# Fitting a two-helix minibinder to a PTS EIIA domain

The starting design is a 65-residue minibinder with two helices and plenty of glutamate, and it has no reliably predicted seat on its target. That target is a PTS EIIA type-2 domain-containing protein from Bacillales. All structures and binding effects described here are computed, not measured in a laboratory.

Target sequence: MLKSMLTKETVVVEDTCDTWQNAVLKAGELLKNTGAIEESYITAMAESVEKNGPYMVIAPGIALLHARPEDGVNEACMSLQVLKNGVSFGHKERDPVTLAFAFGAVDAKLHLQALQQLMELFNDEERLTKLKNCENVEEALVLLNE

Starting design: PPEEEEEEEEREREAERRRMMREIVPDLYRIVIDAFFGDDEEDGEDEEELEEIKEMFEEFYRKYQ

Predicted structure:
């Protein structure tokens, strides 16, 4: 599942992102460029961070950007930004974010399956460390598809 | 002795990782429920699907206990 959604089109490694707003915009662009989401979904993700604070920072250094399917998801999708410089989302304990995942799903079971696969990745400390230190997308894709 | 310090550090890292995973599982459950069921727990048609999702999360949660 992750292999089919995390591709050269939806994974980036970057060292120029400096704000969470830009991270959300980039995540949305990656997904929108595949046709998987509408612009309204990007807006909804940004509003969620504004309204709810850094709730999406679910683990040290890891953000899981999302909104509701009705906000503009056309098909199951996921993106990953490896944020080499680290980005503050405002979480007192878990910042800076170095791995920003974004996802959209149209169905709860497929949504859960993708998240279960992400949890397996999060539990693999060695793979996470290597992923955070990737220099390019090709390296990231190898680690994601182990 | 360095070997004992390394073993203790590894046990501490493992304990912290398991604690982190136990915190993540409820957060993911809440994300799924909020996204597809909202605050409307009276959606009778989705009761079987909701129960399947709860069972999946309970099984996953046990994995990290």
């Amino acid at each position: 599942m992750l292999k089919s959604m995390l591709t050269k089109e939806t994974v980036v490694v970057e060292d120029t992102c400096d704000t969470w707003q830009n991270a959300v915009l980039k995540a949305g662009e990656l997904l929108k460029n595949t046709g998987a989401i509408e612009e309204s979904y990007i807006t909804a993700m940004a509003e969620s961070v504004e309204k709810n604070g850094p709730y999406m920072v679910i683990a040290p250094g890891i953000a899981l950007l999302h909104a509701r399917p009705e906000d503009g998801v056309n098909e199951a999708c996921m993106s990953l930004q490896v944020l080499k410089n680290g980005v503050s989302f405002g979480h007192k304990e878990r910042d800076p974010v170095t791995l920003a995942f974004a996802f959209g799903a149209v169905d709860a079971k497929l949504h859960l399956q993708a998240l279960q696969q992400l949890m397996e990745l999060f539990n693999d400390e060695e793979r996470l460390t290597k992923l955070k230190n990737c220099e390019n997308v090709e390296e990231a894709l190898v680690l994601l598809n182990e | 002795p360095p070997e004992e310090e390394e073993e203790e550090e590894e046990r501490e890292r493992e304990a912290e990782r398991r604690r982190m995973m136990r915190e993540i599982v409820p957060d993911l459950y809440r994300i799924v429920i909020d996204a597809f069921f909202g605050d409307d727990e009276e959606d009778g048609e989705d009761e079987e699907e909701l129960e399947e999702i709860k069972e999946m999360f309970e099984e996953f949660y046990r994995k990290y206990q």

Each step makes one or more replacements in the current lead, the best design so far, which at first is the starting design.

## Trading side chains on both helices

The first step is V32→I in binder helix 1, where the valine has no dependable target contacts. The predicted effect on binding: a probable wash. Isoleucine adds just one carbon, and the binder's placement stays uncertain.

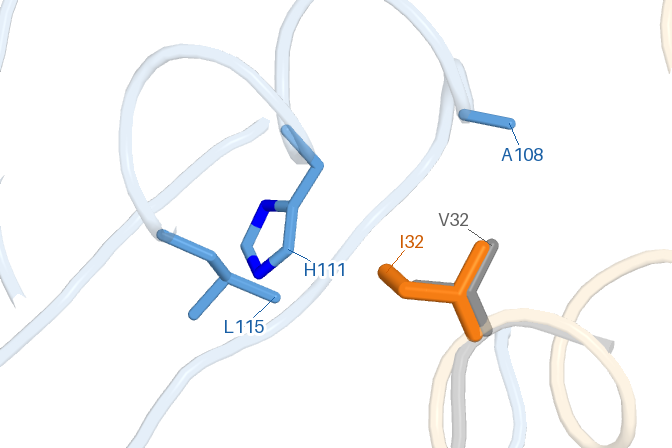
V32→I near target A108, H111 and L115, with the old side chain gray, the new one orange and target residues blue. These views use one predicted model apiece and draw its polar contacts as dashes; the text counts only contacts that most of the models share.

F36→Y adds a hydroxyl to a helix 1 ring whose partners are likewise unknown. Next to the current lead, the variant is predicted to bind equally well. The hydroxyl could form hydrogen bonds, but no clear pose emerges.

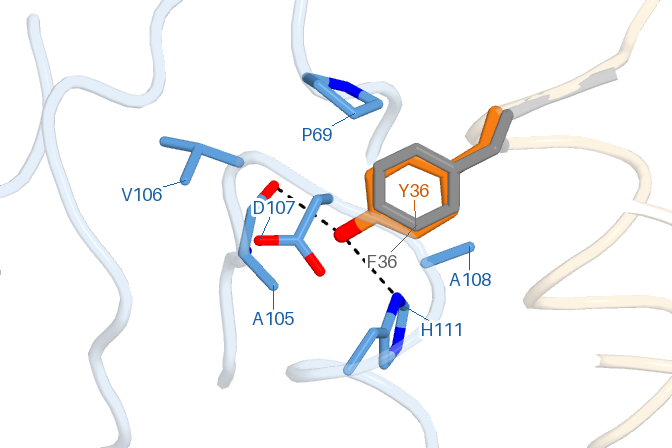
F36→Y beside target P69, H111 and the stretch from A105 to A108.

F60→Y makes the same chemical change in helix 2, again at a ring with no established contacts. The computed call: no difference. The tyrosine rests against target Q116 and M119, apparently to little benefit.

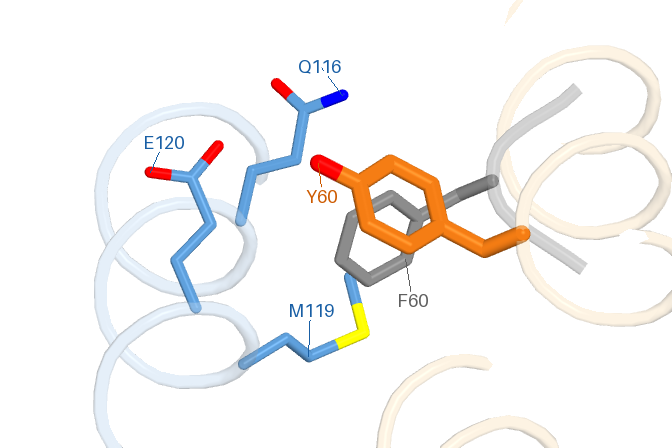
F60→Y with target Q116, M119 and E120.

R30→Y exchanges a positively charged helix 1 residue, with no known partner, for an aromatic one. Its modelled effect on binding: probably none. The binder remains unplaced, leaving no contacts to interpret.

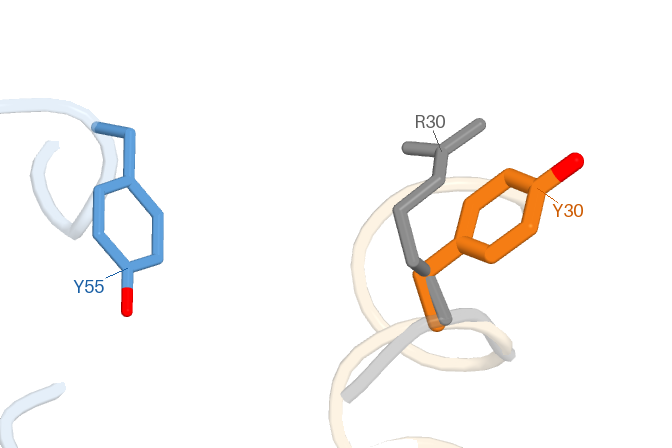
R30→Y near target Y55.

F57→V shrinks a helix 2 phenylalanine whose position against the target is unresolved. The variant is expected to bind about as well as the current lead. The valine meets target L112, a reasonable nonpolar pairing that seems insufficient on its own.

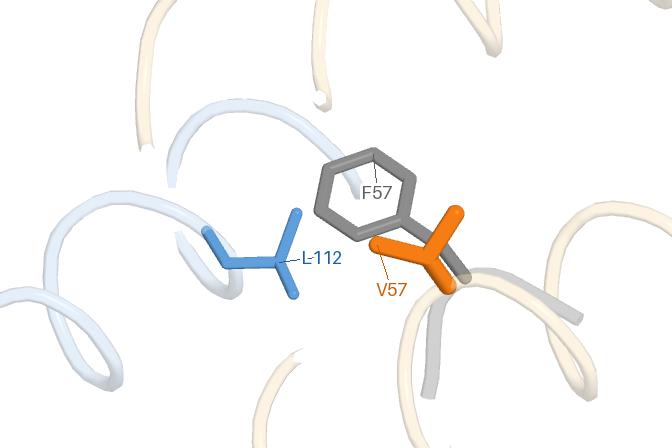
F57→V beside target L112.

M21→A/D27→V/F60→L trims a methionine and removes a charge in helix 1, while swapping a ring for leucine in helix 2. None of the old residues has assignable contacts. The prediction: no difference. The pose is still undefined, and individual effects cannot be separated.

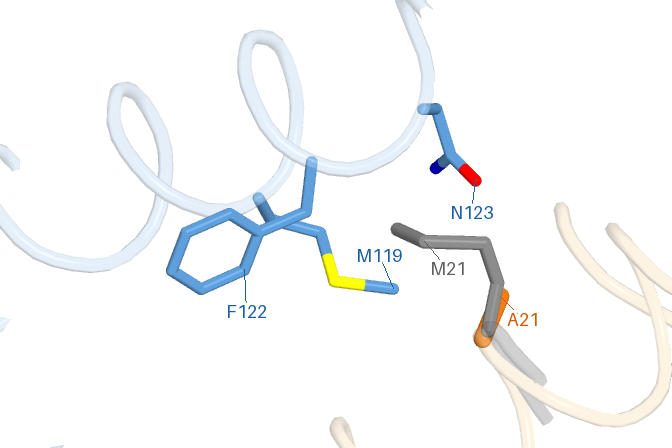
M21→A with target M119, F122 and N123.

## The nonpolar side of helix 1

L28→I moves the branch point of a helix 1 side chain that has no settled neighbors on the target. The predicted result: a probable wash. Isoleucine lies against target I58, M119 and F122, an oily patch that may suit either isomer about equally.

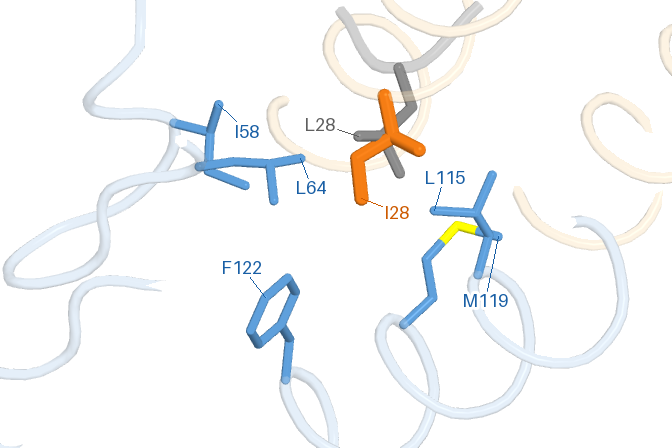
L28→I among target I58, L64, L115, M119 and F122.

A35→L enlarges an alanine near the end of helix 1, also without trustworthy contacts. Against the current lead, modelled binding is about equal. Leucine reaches target H66, R68, P69 and F103, so added bulk can touch this surface without an evident gain.

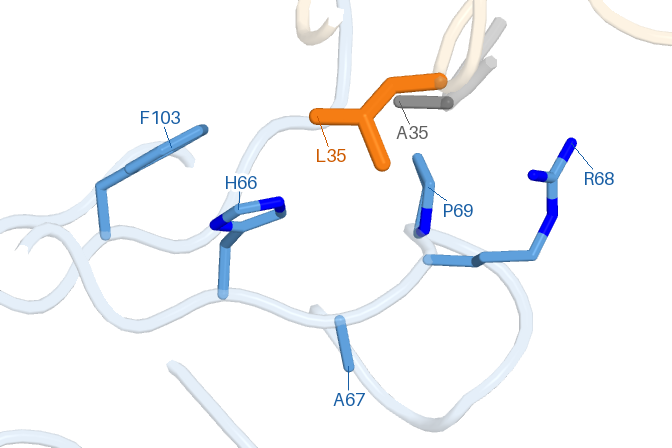
A35→L with target H66, A67, R68, P69 and F103.

M21→F/F36→L/M56→G changes two residues in helix 1 and one in helix 2, none with a defined place on the target. The computed call: worse. The variant has no clear pose to explain why. Glycine tends to destabilize helices and could be responsible, but so could either of the other replacements.

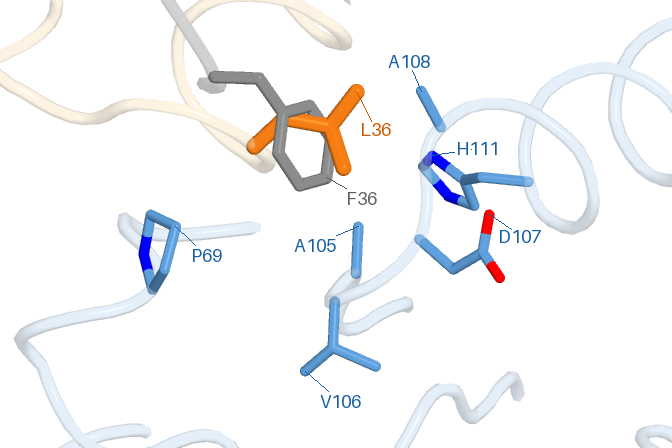
F36→L beside target P69, A105, V106, D107, A108 and H111.

## The end of helix 2 and the middle of helix 1

Y64→F removes a hydroxyl near the binder's C-terminus, where the tyrosine's contacts are uncertain. The expected effect on binding: probably neutral. Phenylalanine touches target N123, a polar residue that may offer little to a nonpolar ring.

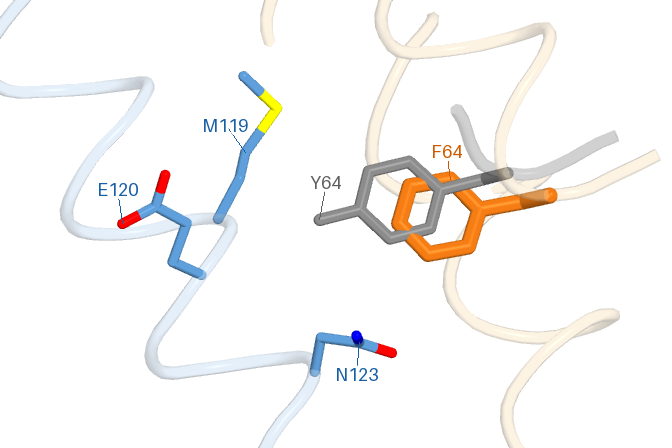
Y64→F near target M119, E120 and N123.

M20→L puts a branched side chain in place of a flexible helix 1 methionine with no firm partner. Compared with the current lead, it is predicted to bind equally well. Leucine sits against target P60, and the similar size and greasiness of the two side chains may explain the tie.

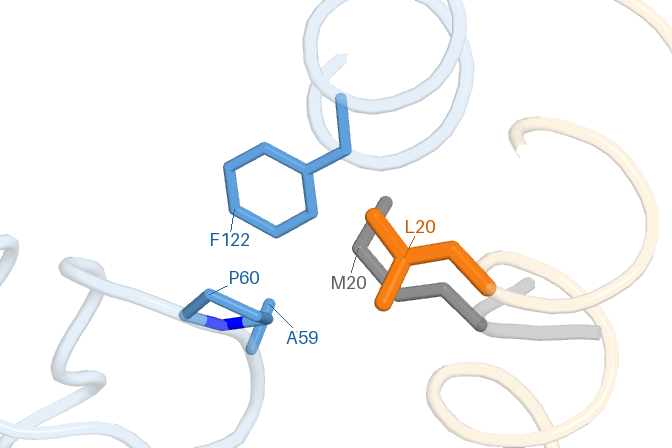
M20→L with target A59, P60 and F122.

K63→R keeps the positive charge of a helix 2 lysine that has no identifiable contacts. The modelled call: no difference. Arginine finds no lasting partner on the target, which probably explains the result.

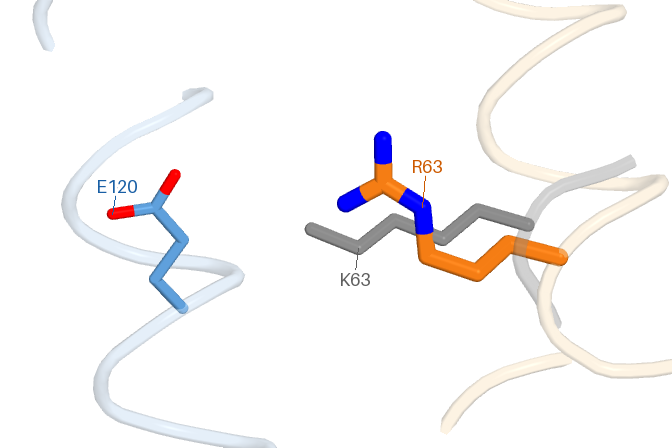
K63→R near target E120.

F60→E replaces the unplaced helix 2 phenylalanine with an acid, still in the starting design. The predicted effect on binding: a probable improvement. The binder now has a defined pose, with E60 against target M119, and this variant becomes the current lead.

Neither tyrosine here nor leucine, tried with other replacements, brought a gain. A flexible, charged residue may fit this spot better, or removing a hydrophobic one may discourage competing poses. The M119 contact alone is no explanation, since tyrosine made it too.

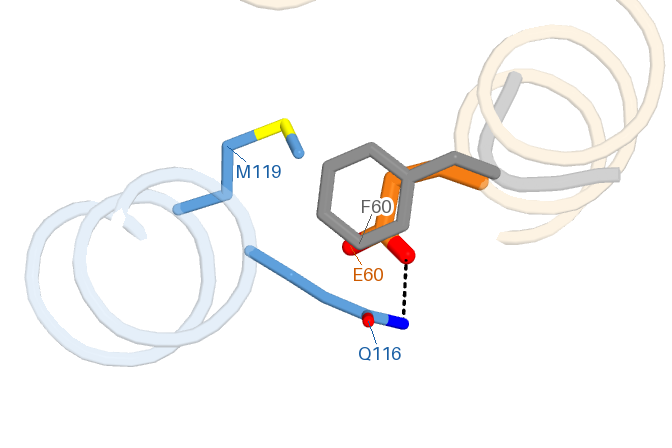
F60→E beside target Q116 and M119.

## The end of helix 1 and the target's loops

With E60 in place, F36→Y comes up again. The binder's phenylalanine now lies against target P69 and the stretch from A105 to A108. Next to the current lead, the variant is predicted to bind equally well.

Tyrosine gives up P69 but hydrogen-bonds to target H111 and the backbone of D107. Those bonds may only repay the cost of taking a hydroxyl out of water. The current lead keeps F36.

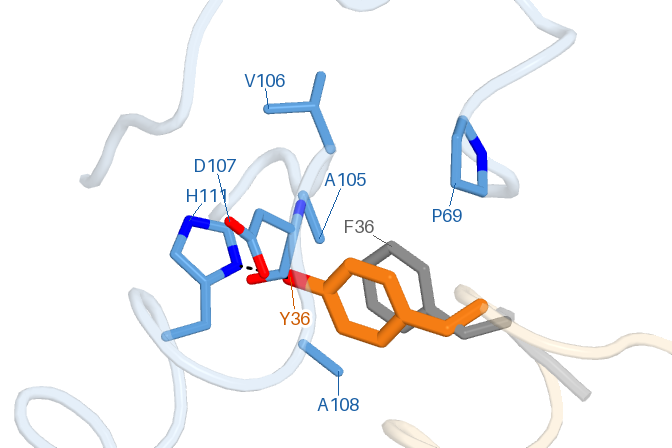
F36→Y against target P69, A105 through A108, and H111.

V32→I also returns, with the valine now touching target L112. The computed call: no difference. Isoleucine contacts target L115 instead, apparently an even trade of one leucine for another, and V32 stays.

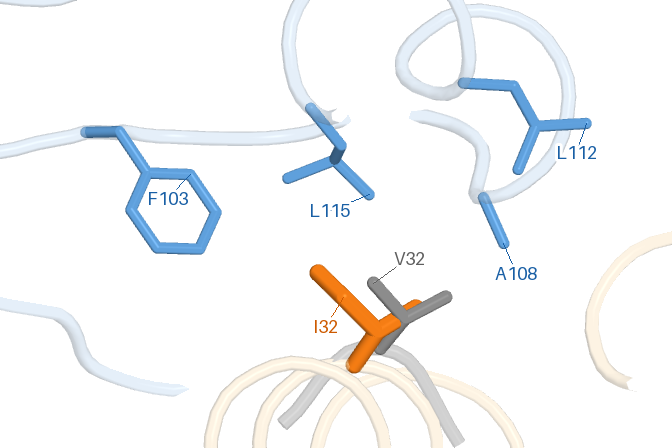
V32→I among target F103, A108, L112 and L115.

A35→Y puts a large ring where the binder's alanine touches only target P69. Its modelled effect on binding: a probable improvement, and Y35 joins E60 in the current lead.

The tyrosine nestles against target H66, A67, R68, P69, F103 and A105. It hydrogen-bonds to target Y41 and the backbone of A105, while its own backbone bonds to target R68. Leucine reached some of this surface without a gain, so a ring with a polar tip may be what helps. However, leucine was tested before E60 arrived, which clouds the comparison.

Other contacts change too. Binder M56 and F57 reach target M119, and binder E49 bonds to the backbone of target K109. Binder R17, V32 and F36 lose their respective links to the target's N123 backbone, L112 and P69.

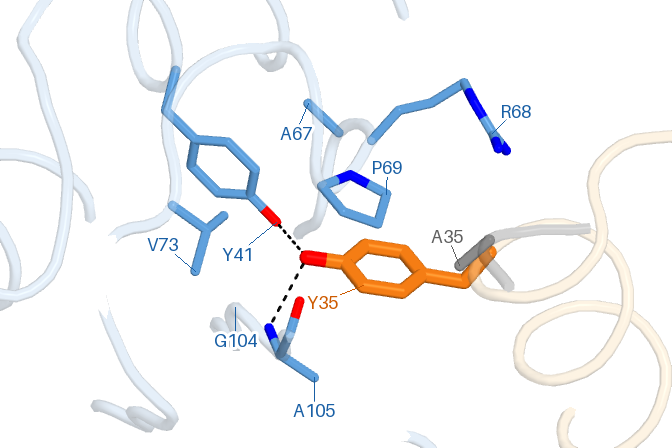
A35→Y with target Y41, A67, R68, P69, V73, G104 and A105.

## Along the body of helix 1

P26→D replaces a helix 1 proline that makes no consistent contact with the target. The variant is predicted to bind better than the current lead, so D26 is carried forward.

Aspartate has no regular partner either, so direct contacts do not explain the gain. Proline lacks the backbone NH that a helix uses for hydrogen bonding, and removing it may let the helix settle into a more suitable shape. Elsewhere, binder E60 gains a hydrogen bond to target Q116, while binder E49 loses its bond to target K109 and binder F57 leaves target M119.

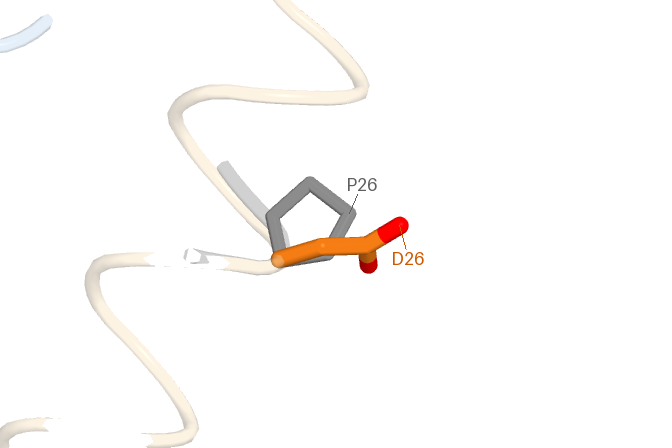
P26→D, with no target residue close enough to be drawn.

L28→E/F36→Y/E58→L changes both helices. Beforehand, binder L28 touches target M119, binder F36 rests on target A105, D107 and A108, and binder E58 has no steady partner. The computed call: better, and all three replacements are kept.

E28 hydrogen-bonds to target H66 and H111 and leans on L115. Y36 also bonds to target H111 and to the backbone of A105, with its ring against P69, V106, D107, A108 and H111. L58, like the glutamate before it, has no persistent target contact.

The whole pose shifts. Binder R17 forms a salt bridge with target E125, binder M20 meets target A59, and binder I24 moves from target A59 and F122 to I58. The salt bridge between binder D27 and target R94 is lost.

Histidines are good partners for a carboxylate, making E28 a plausible contributor, especially as F36→Y alone was neutral both times. Still, the three replacements arrive together in a changed pose, so none can be given the credit.

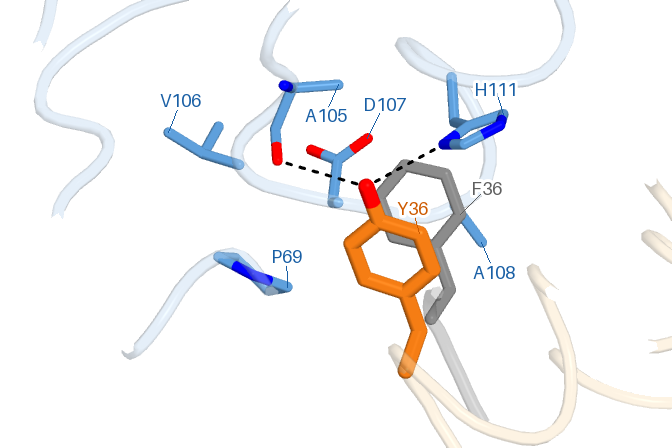
F36→Y alongside target P69, A105, V106, D107, A108 and H111.

## What this target wants from a binder

The best design overall carries P26→D/L28→E/A35→Y/F36→Y/E58→L/F60→E. It is predicted to bind far better than the starting design, and its interface is modelled with confidence.

Final design: PPEEEEEEEEREREAERRRMMREIVDDEYRIVIDYYFGDDEEDGEDEEELEEIKEMFLEEYRKYQ

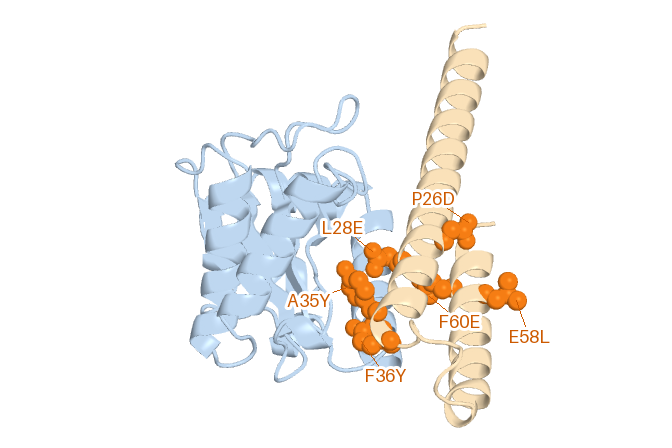
The final complex, with the target pale blue, the binder pale orange and side chains that differ from the start shown as orange spheres.

The predictions favor a helix 1 that combines packing with hydrogen bonding. Tyrosine at binder position 35 has support from a single replacement, and in the final pose it covers target A67, R68 and P69, though its earlier hydrogen bonds are gone. Glutamate at 28 and tyrosine at 36 engage the target's histidines, but their benefit is seen only as a group with L58.

Nonpolar side chains fill out the modelled interface. Binder M20, M21 and I24 cover the target's I58 to P60 loop and the area around M119 and F122. Binder I31 meets target H66, binder V32, F37 and I53 gather around target A108, and binder M56 and F57 meet target L112. Binder R17, E23 and D34 add salt bridges to target E125, R94 and R68, respectively.

Toward the end of helix 2, where binder Y64 rests on target M119 and N123, the predictions prefer glutamate to an aromatic ring at position 60, facing target Q116. They also favor aspartate at 26, despite its lack of steady contacts. Conservative nonpolar swaps bring no predicted gain, and the things to avoid appear to be proline at 26, a small alanine at 35 and the M21→F/F36→L/M56→G combination.